# Substitutions in a minibinder against a FeoA family protein

The target is a FeoA family protein from Nostocales.

Target sequence: MFTPFSFTGCSLELLKPGEKGIIISCKTQDESIRKKLISMGITTGNSIILEQQFPSLIVKFNNISMTIDRQTARAIYVRVVDG

Starting binder sequence: SLKELEKDKKFIRELRKIIKNKDLSREEMGEIHRILMERIHKYAGEPKSVESVLKDLKDIMEEMSKEEIKEMLLRAADLLMDYVKYAEKIEKAQ

This is the structural model for those sequences.
Amino acid sequence: MFTPFSFTGCSLELLKPGEKGIIISCKTQDESIRKKLISMGITTGNSIILEQQFPSLIVKFNNISMTIDRQTARAIYVRVVDG
Amino acid sequence: SLKELEKDKKFIRELRKIIKNKDLSREEMGEIHRILMERIHKYAGEPKSVESVLKDLKDIMEEMSKEEIKEMLLRAADLLMDYVKYAEKIEKAQ
């Protein structure tokens, strides 16, 4: 069996601080969350880093650190990049 | 309460052992996922939103292998533990 790297796909909310993911999809039926994703420029293929879990989620995207609410983070699915 | 938080830590540790060590069916893994997400949402102050999240995740989990689902469950258990530890930190600071 050929598996050259981890196939872990998970919600951005499930990353540990310091972990980087490649966005593979966004999935939500909530229009307000969809608008937030568009406004942030969240697109498949781009990388995102979880910087902080508590007290609020902080991510680094396009080299900019920003707060993201948990509902929005749950809609973002990533493949974890091994370091 | 600190007593309730300690019970949650023990529960999470036991559930993590089950996830790691048992040959679970997809149906069983789905039920474990529901349990973990319900508790995560409760700690996050969003207990009523879990059904919407589970509905959104259904299609994604169907596309995942059993090993990928196990890894997701272990991550969810770790996040739940982080919620409990954060709540404990807040409780002790009072």

Every structure and binding effect described here is computed, not measured.

1. E46N, K55L and E71T, applied to the starting design as the first template, lower predicted affinity. Binder Asn46 keeps a hydrogen bond to target Gln71 but, being neutral, loses the salt bridge with Arg74. Binder Thr71 gives up packing against target Thr8, and Leu55 a faint contact with target Gln29. Any of these losses could contribute.

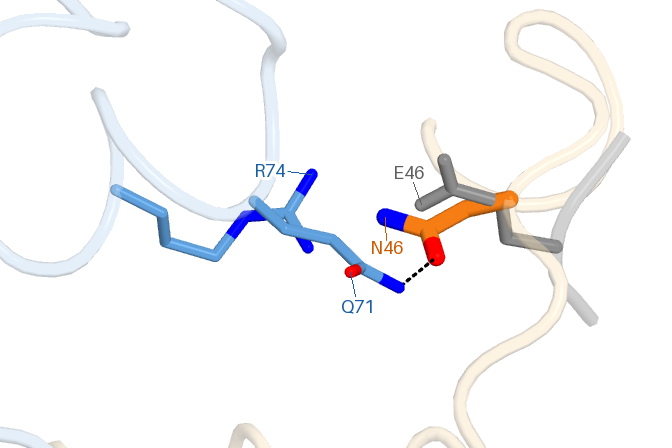
E46N beside target Gln71 and Arg74, with the old side chain gray, the new one orange and target residues blue. The close-ups each come from a single predicted structure, whose polar contacts are dashed; a bond that most other predictions lack is treated as absent in the text.

2. A44V, E46D and D59H greatly reduce predicted binding. In the template, Glu46 engages target Gln71 and Arg74, Asp59 grazes target Lys27, and Ala44 has no lasting contact. The variant cannot be placed reliably on the target, so the cause remains open.

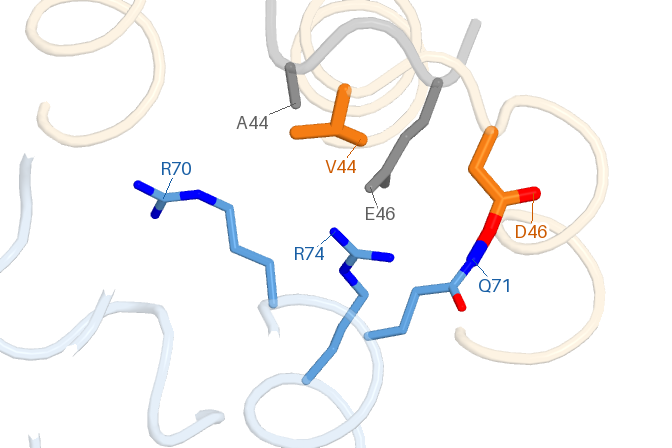
E46D and A44V with target Arg70, Gln71 and Arg74.

3. V53H is predicted to stabilize the complex. Valine, in the binder's third helix, scarcely reaches target Arg74, whereas histidine packs against it. The larger, flat ring probably offers the arginine a better surface to rest on. This variant becomes the template.

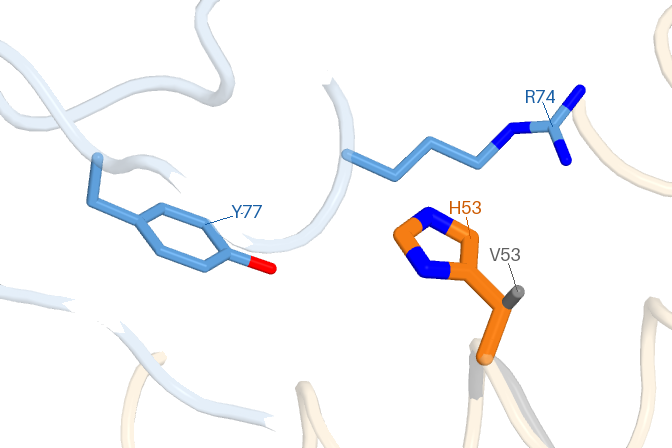
V53H with target Arg74 and Tyr77.

4. With L79I and Y83E, predicted affinity is much lower. In the template's fourth helix, Leu79 lies against target Glu13 and Leu14, while Tyr83 packs against target Phe54 and Arg70 and hydrogen-bonds to the latter. No dependable model of the complex emerges, but both the reshaped aliphatic side chain and the missing ring are plausible costs.

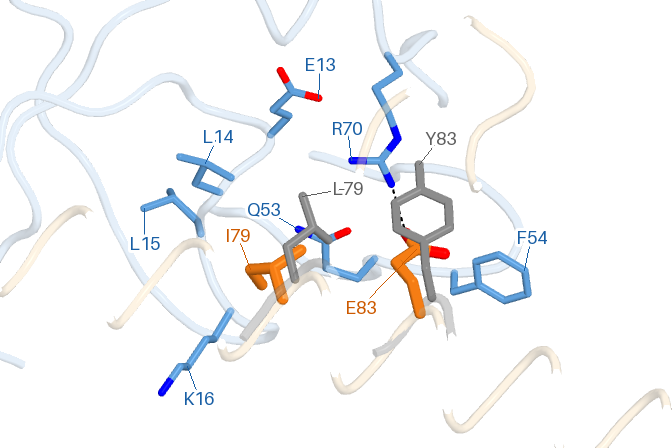
L79I and Y83E with target Glu13, Leu14, Phe54 and Arg70.

5. The variant with E46D and S49Y outperforms the template in silico. Asp46, in a binder loop, retains the salt bridge with target Arg74 despite its shorter reach. Binder Tyr49 packs against target Gln71, which serine only brushed, and binder Leu79 gains contact with target Gln53. The added packing may explain the gain, though neither substitution is isolated. Both are carried forward.

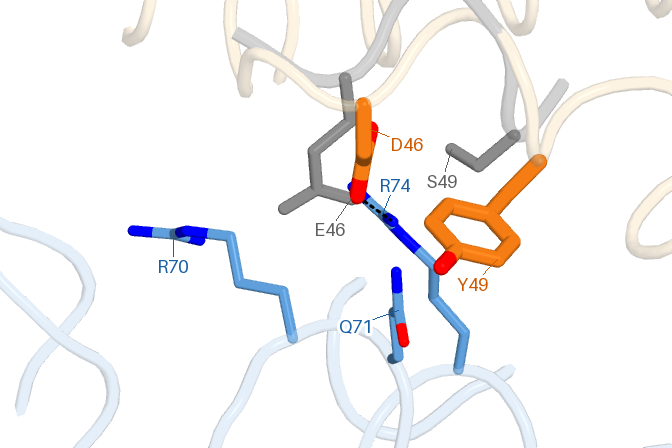
E46D and S49Y with target Arg70, Gln71 and Arg74.

6. I40W and Y49S make the modelled interaction much weaker. Trp40, in the binder's second helix, finds target Leu14, but Ser49 lets go of target Gln71 and binder His41 no longer rests on target Arg74. The result fits a useful role for Tyr49, although the bulky tryptophan may also do harm.

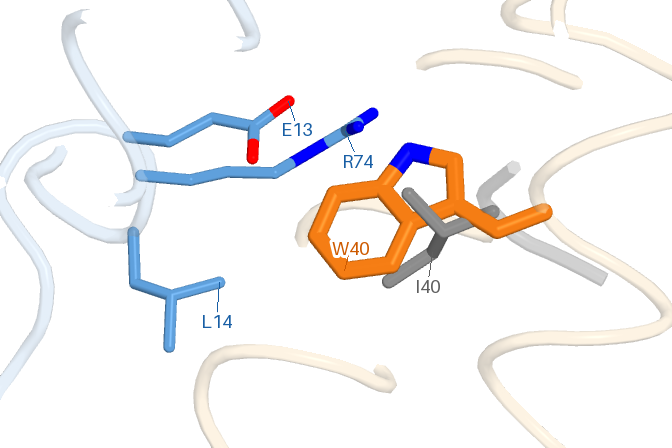
I40W with target Glu13, Leu14 and Arg74.

7. H41Q, Y49H and E68L are predicted to destabilize the complex severely. Binder Gln41 loses target Arg74, His49 still meets target Gln71, and position 68 moves from target Phe7 to Thr8. Binder Leu79 and Tyr86 also lose target Gln53 and Pro55, respectively, so the cost may be spread across the interface.

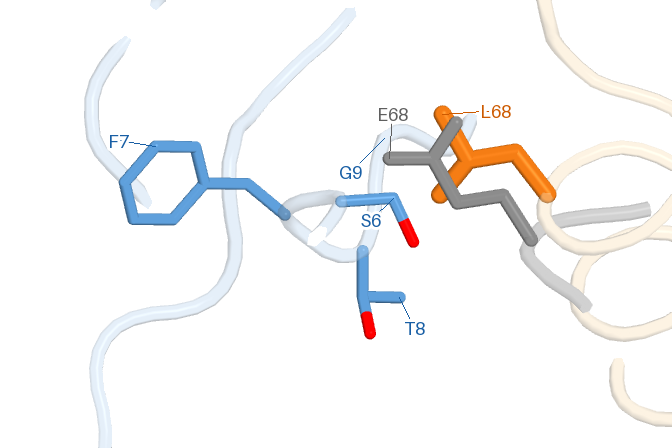
E68L with target Ser6, Phe7, Thr8 and Gly9.

8. D56E, R75K and Y86W sharply reduce predicted binding. Binder Lys75 preserves the salt bridge with target Glu19, but lacks arginine's hydrogen bond to the Leu14 backbone and its packing against Cys10 and Leu14. Binder Glu56 abandons target Thr28 and Gln29, while Trp86 keeps tyrosine's partners, target Phe54 and Pro55. The contacts cast more suspicion on positions 56 and 75.

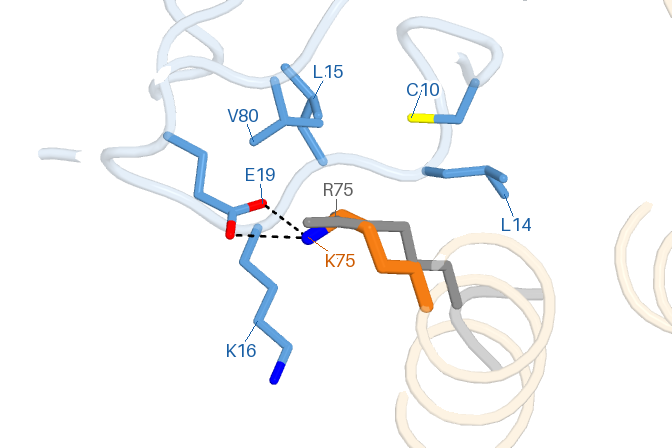
R75K with target Cys10, Leu14, Glu19 and Val80.

9. D56E alone lowers predicted affinity. The binder's aspartate packs against target Thr28 and hydrogen-bonds to the backbone of Gln29, whereas glutamate lies against target Tyr77. Since the charge is the same, the extra methylene probably carries the carboxylate out of position for that target loop.

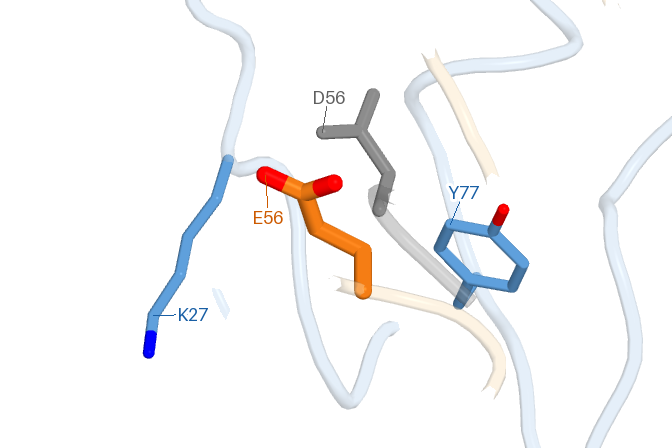
D56E with target Lys27 and Tyr77, the old binder superimposed on the new pose.

10. The variant with E68D and L79M underperforms badly in silico. Binder Asp68 only skims the target stretch from Phe5 to Thr8, where the longer glutamate packed against Phe7. Binder Met79 keeps all of leucine's partners. Lost reach at 68 or added flexibility at 79 may matter, but the contacts hardly explain so large a drop.

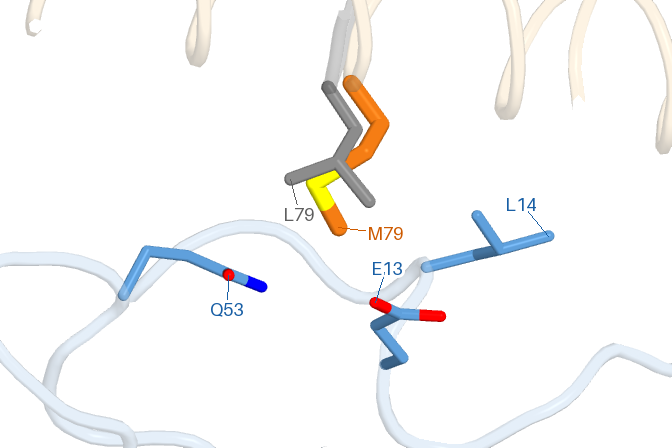
L79M with target Glu13, Leu14 and Gln53.

11. After D46Y, D56Y and E68V, the modelled interaction is far weaker. Binder Tyr46 contacts target Arg70 and Gln71 but cannot form the salt bridge with Arg74. Binder Tyr56 trades target Thr28 and Gln29 for Lys27, and Val68 makes only glancing contact around target Phe7. The new packing apparently cannot replace what the acidic side chains supplied.

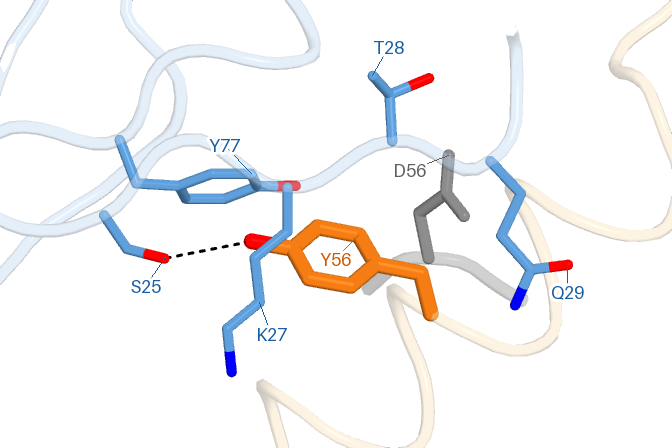
D56Y with target Lys27, Thr28 and Gln29.

12. L79I by itself gives much lower predicted affinity. The binder's leucine spans target Glu13, Leu14 and Gln53, while isoleucine retains only Leu14. The two are isomers of similar hydrophobicity, so shape is the likely issue: branching next to the backbone puts less bulk at the tip and suits a helix less well.

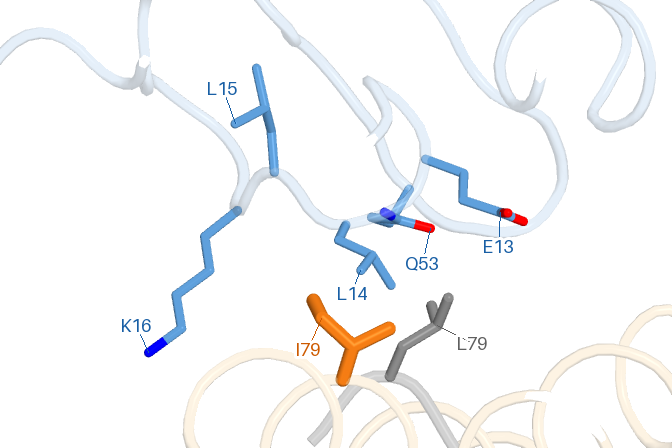
L79I with target Glu13, Leu14 and Gln53.

13. H41F leaves predicted binding essentially unchanged. Phenylalanine packs against target Arg74 as the binder's histidine did, suggesting that either flat ring serves. Binder Arg75 loses its packing against target Cys10 and Leu14 with no evident net cost. The template keeps His41.

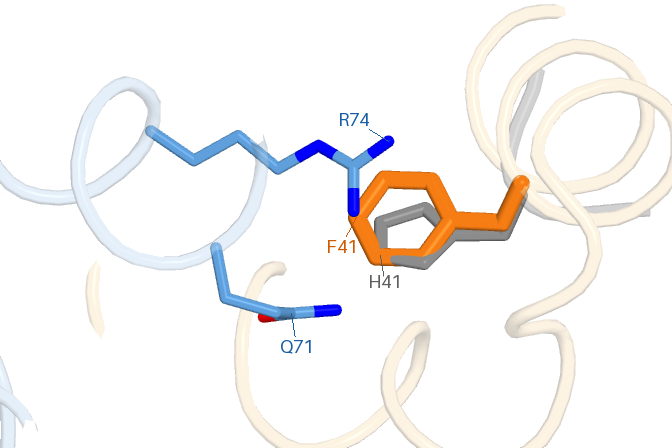
H41F with target Gln71 and Arg74.

14. With E38K and H41F together, predicted affinity stays about level. Binder Phe41 again rests on target Arg74. Position 38, also in the second helix, has no persistent target contact with either side chain, which probably explains why reversing its charge is tolerated. Neither substitution is retained.

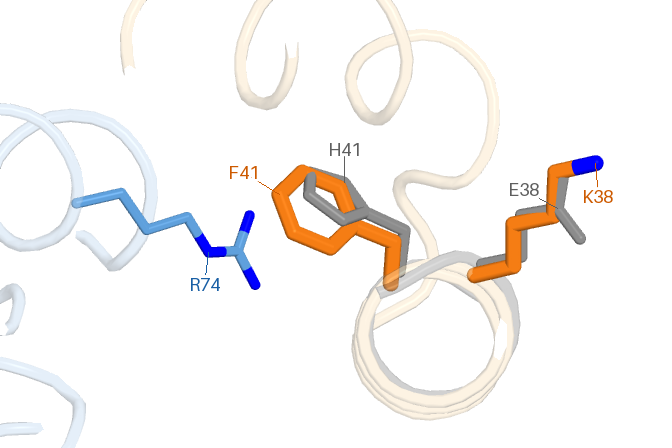
H41F and E38K with target Arg74.

15. R75V is predicted to destabilize the complex greatly. The template's Arg75 combines packing against target Cys10 and Leu14, a hydrogen bond to the Leu14 backbone and a salt bridge with Glu19. The variant's placement is uncertain, but a short, nonpolar valine could supply neither polar interaction.

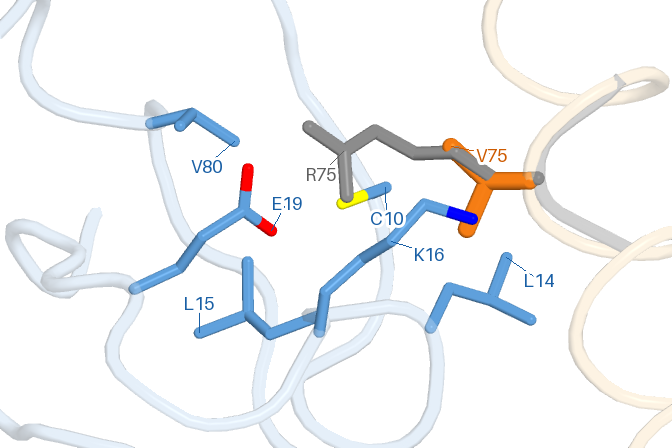
R75V with target Cys10, Leu14 and Glu19, the variant superimposed on the earlier design's pose.

16. D46N strongly reduces predicted binding. The binder's asparagine hydrogen-bonds to target Gln71 and Arg74, in place of aspartate's salt bridge with Arg74. Because the side chains are nearly equal in size, the comparison points to negative charge as the valuable property here.

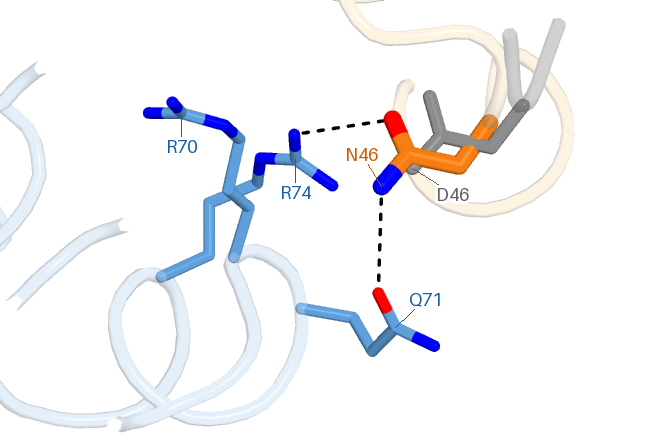
D46N with target Arg70, Gln71 and Arg74.

17. The variant carrying I60A, E68Y and L79M underperforms by a wide margin in silico. Binder Tyr68 packs extensively, from target Phe7 to Cys10 and against Ile24, and hydrogen-bonds to the target backbone at Cys10 and Val78. However, the binder shifts, parting its Asp46 from target Arg74 and its Tyr49 from target Gln71. Binder Ala60 keeps its partners, while Met79 loses target Glu13. A rich local gain seems outweighed by losses elsewhere.

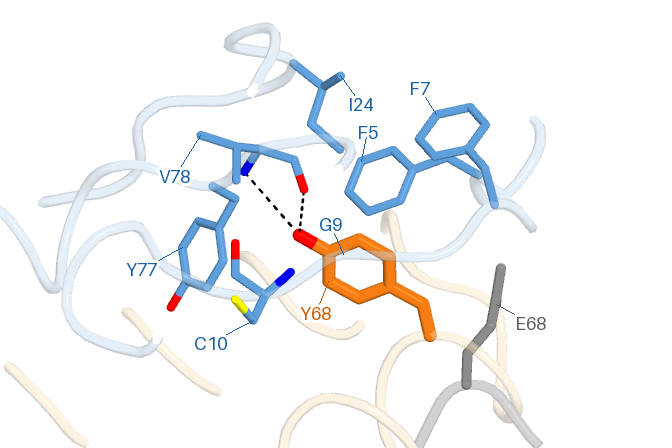
E68Y with target Phe7, Gly9, Cys10, Ile24 and Val78.

18. I12V, S52G and L57M raise predicted affinity. Binder Met57 lies against target Tyr77 as leucine did, Gly52 lightly touches target Gln29, and Val12 makes no steady contact. The gain may be indirect, since binder His53 now packs against and hydrogen-bonds to target Tyr77, and His41 hydrogen-bonds to target Arg74. No single substitution can be credited, and all three enter the template.

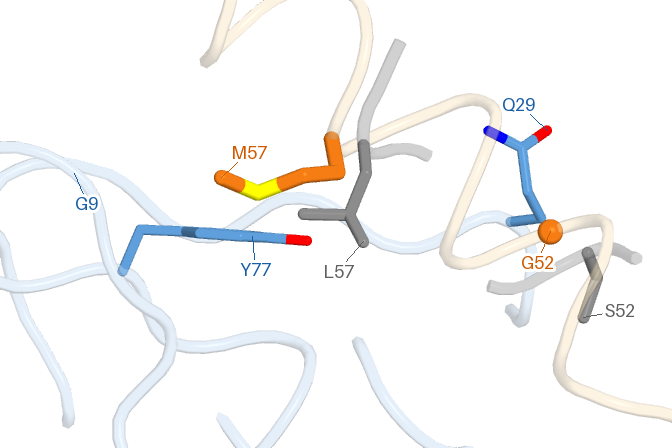
L57M and S52G with target Gly9, Gln29 and Tyr77.

19. With M64F and E68L, the modelled interaction gets much weaker. Phe64, in a binder loop, loses methionine's contact with target Gly9. Binder Leu68 stays against target Phe7 but cannot keep glutamate's hydrogen bond to Thr8. Binder His53 also loses target Tyr77, and Asp56 its hydrogen bond to target Gln29, suggesting a disturbance along the third helix.

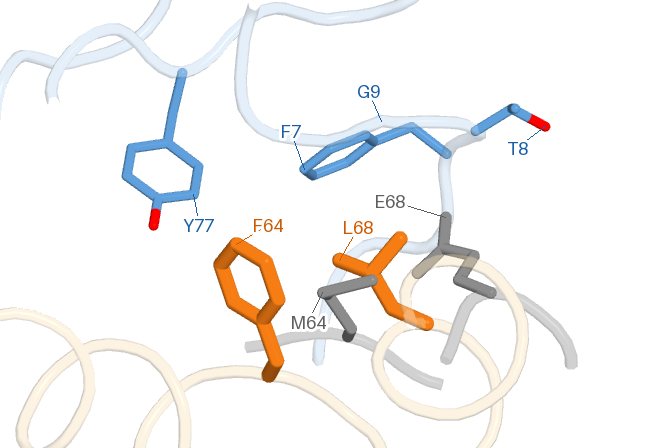
E68L and M64F with target Phe7, Thr8, Gly9 and Tyr77.

The best design is variant 18, which carries I12V, E46D, S49Y, S52G, V53H and L57M. Its predicted affinity is far higher than that of the starting design, and its interface is modelled with confidence.

Final binder sequence: SLKELEKDKKFVRELRKIIKNKDLSREEMGEIHRILMERIHKYAGDPKYVEGHLKDMKDIMEEMSKEEIKEMLLRAADLLMDYVKYAEKIEKAQ

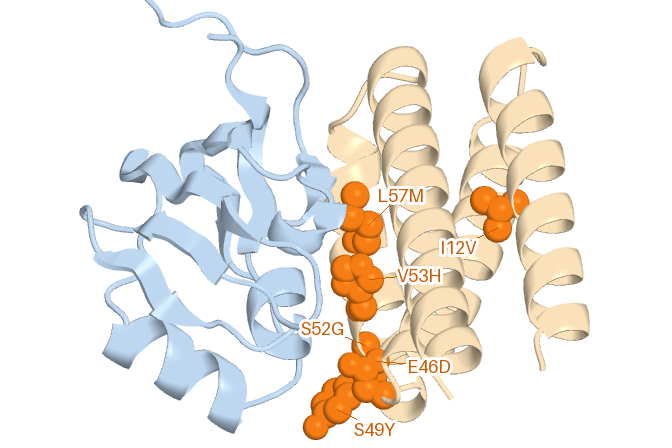
The whole final complex, with the target pale blue, the binder pale orange and side chains that differ from the start as orange spheres.

Against this target, the predictions favor a binder that surrounds target Arg74 with a negative charge at binder position 46 and flat rings at 41 and 53. Nearby, binder Tyr49 covers target Gln71, and His53, Met57 and Ile60 gather around target Tyr77. At binder position 56, a short aspartate suits the target's Thr28 and Gln29 better than glutamate.

On the fourth helix, the models favor arginine at 75, which reaches both target Glu19 and the Leu14 backbone, and leucine at 79, against target Glu13, Leu14 and Gln53. Binder Glu68 meets target Phe7 and Thr8, and Tyr83 and Tyr86 cover target Phe54, although these positions are varied only in combination. Salt bridges from binder Asp59 and Asp78 to target Lys27 and Lys16, respectively, add to the modelled interface.

The predictions argue against neutralizing binder position 46, lengthening Asp56, or placing a β-branched residue at 75 or 79. They also discourage bulky substitutions that win new packing while established salt bridges and hydrogen bonds are lost.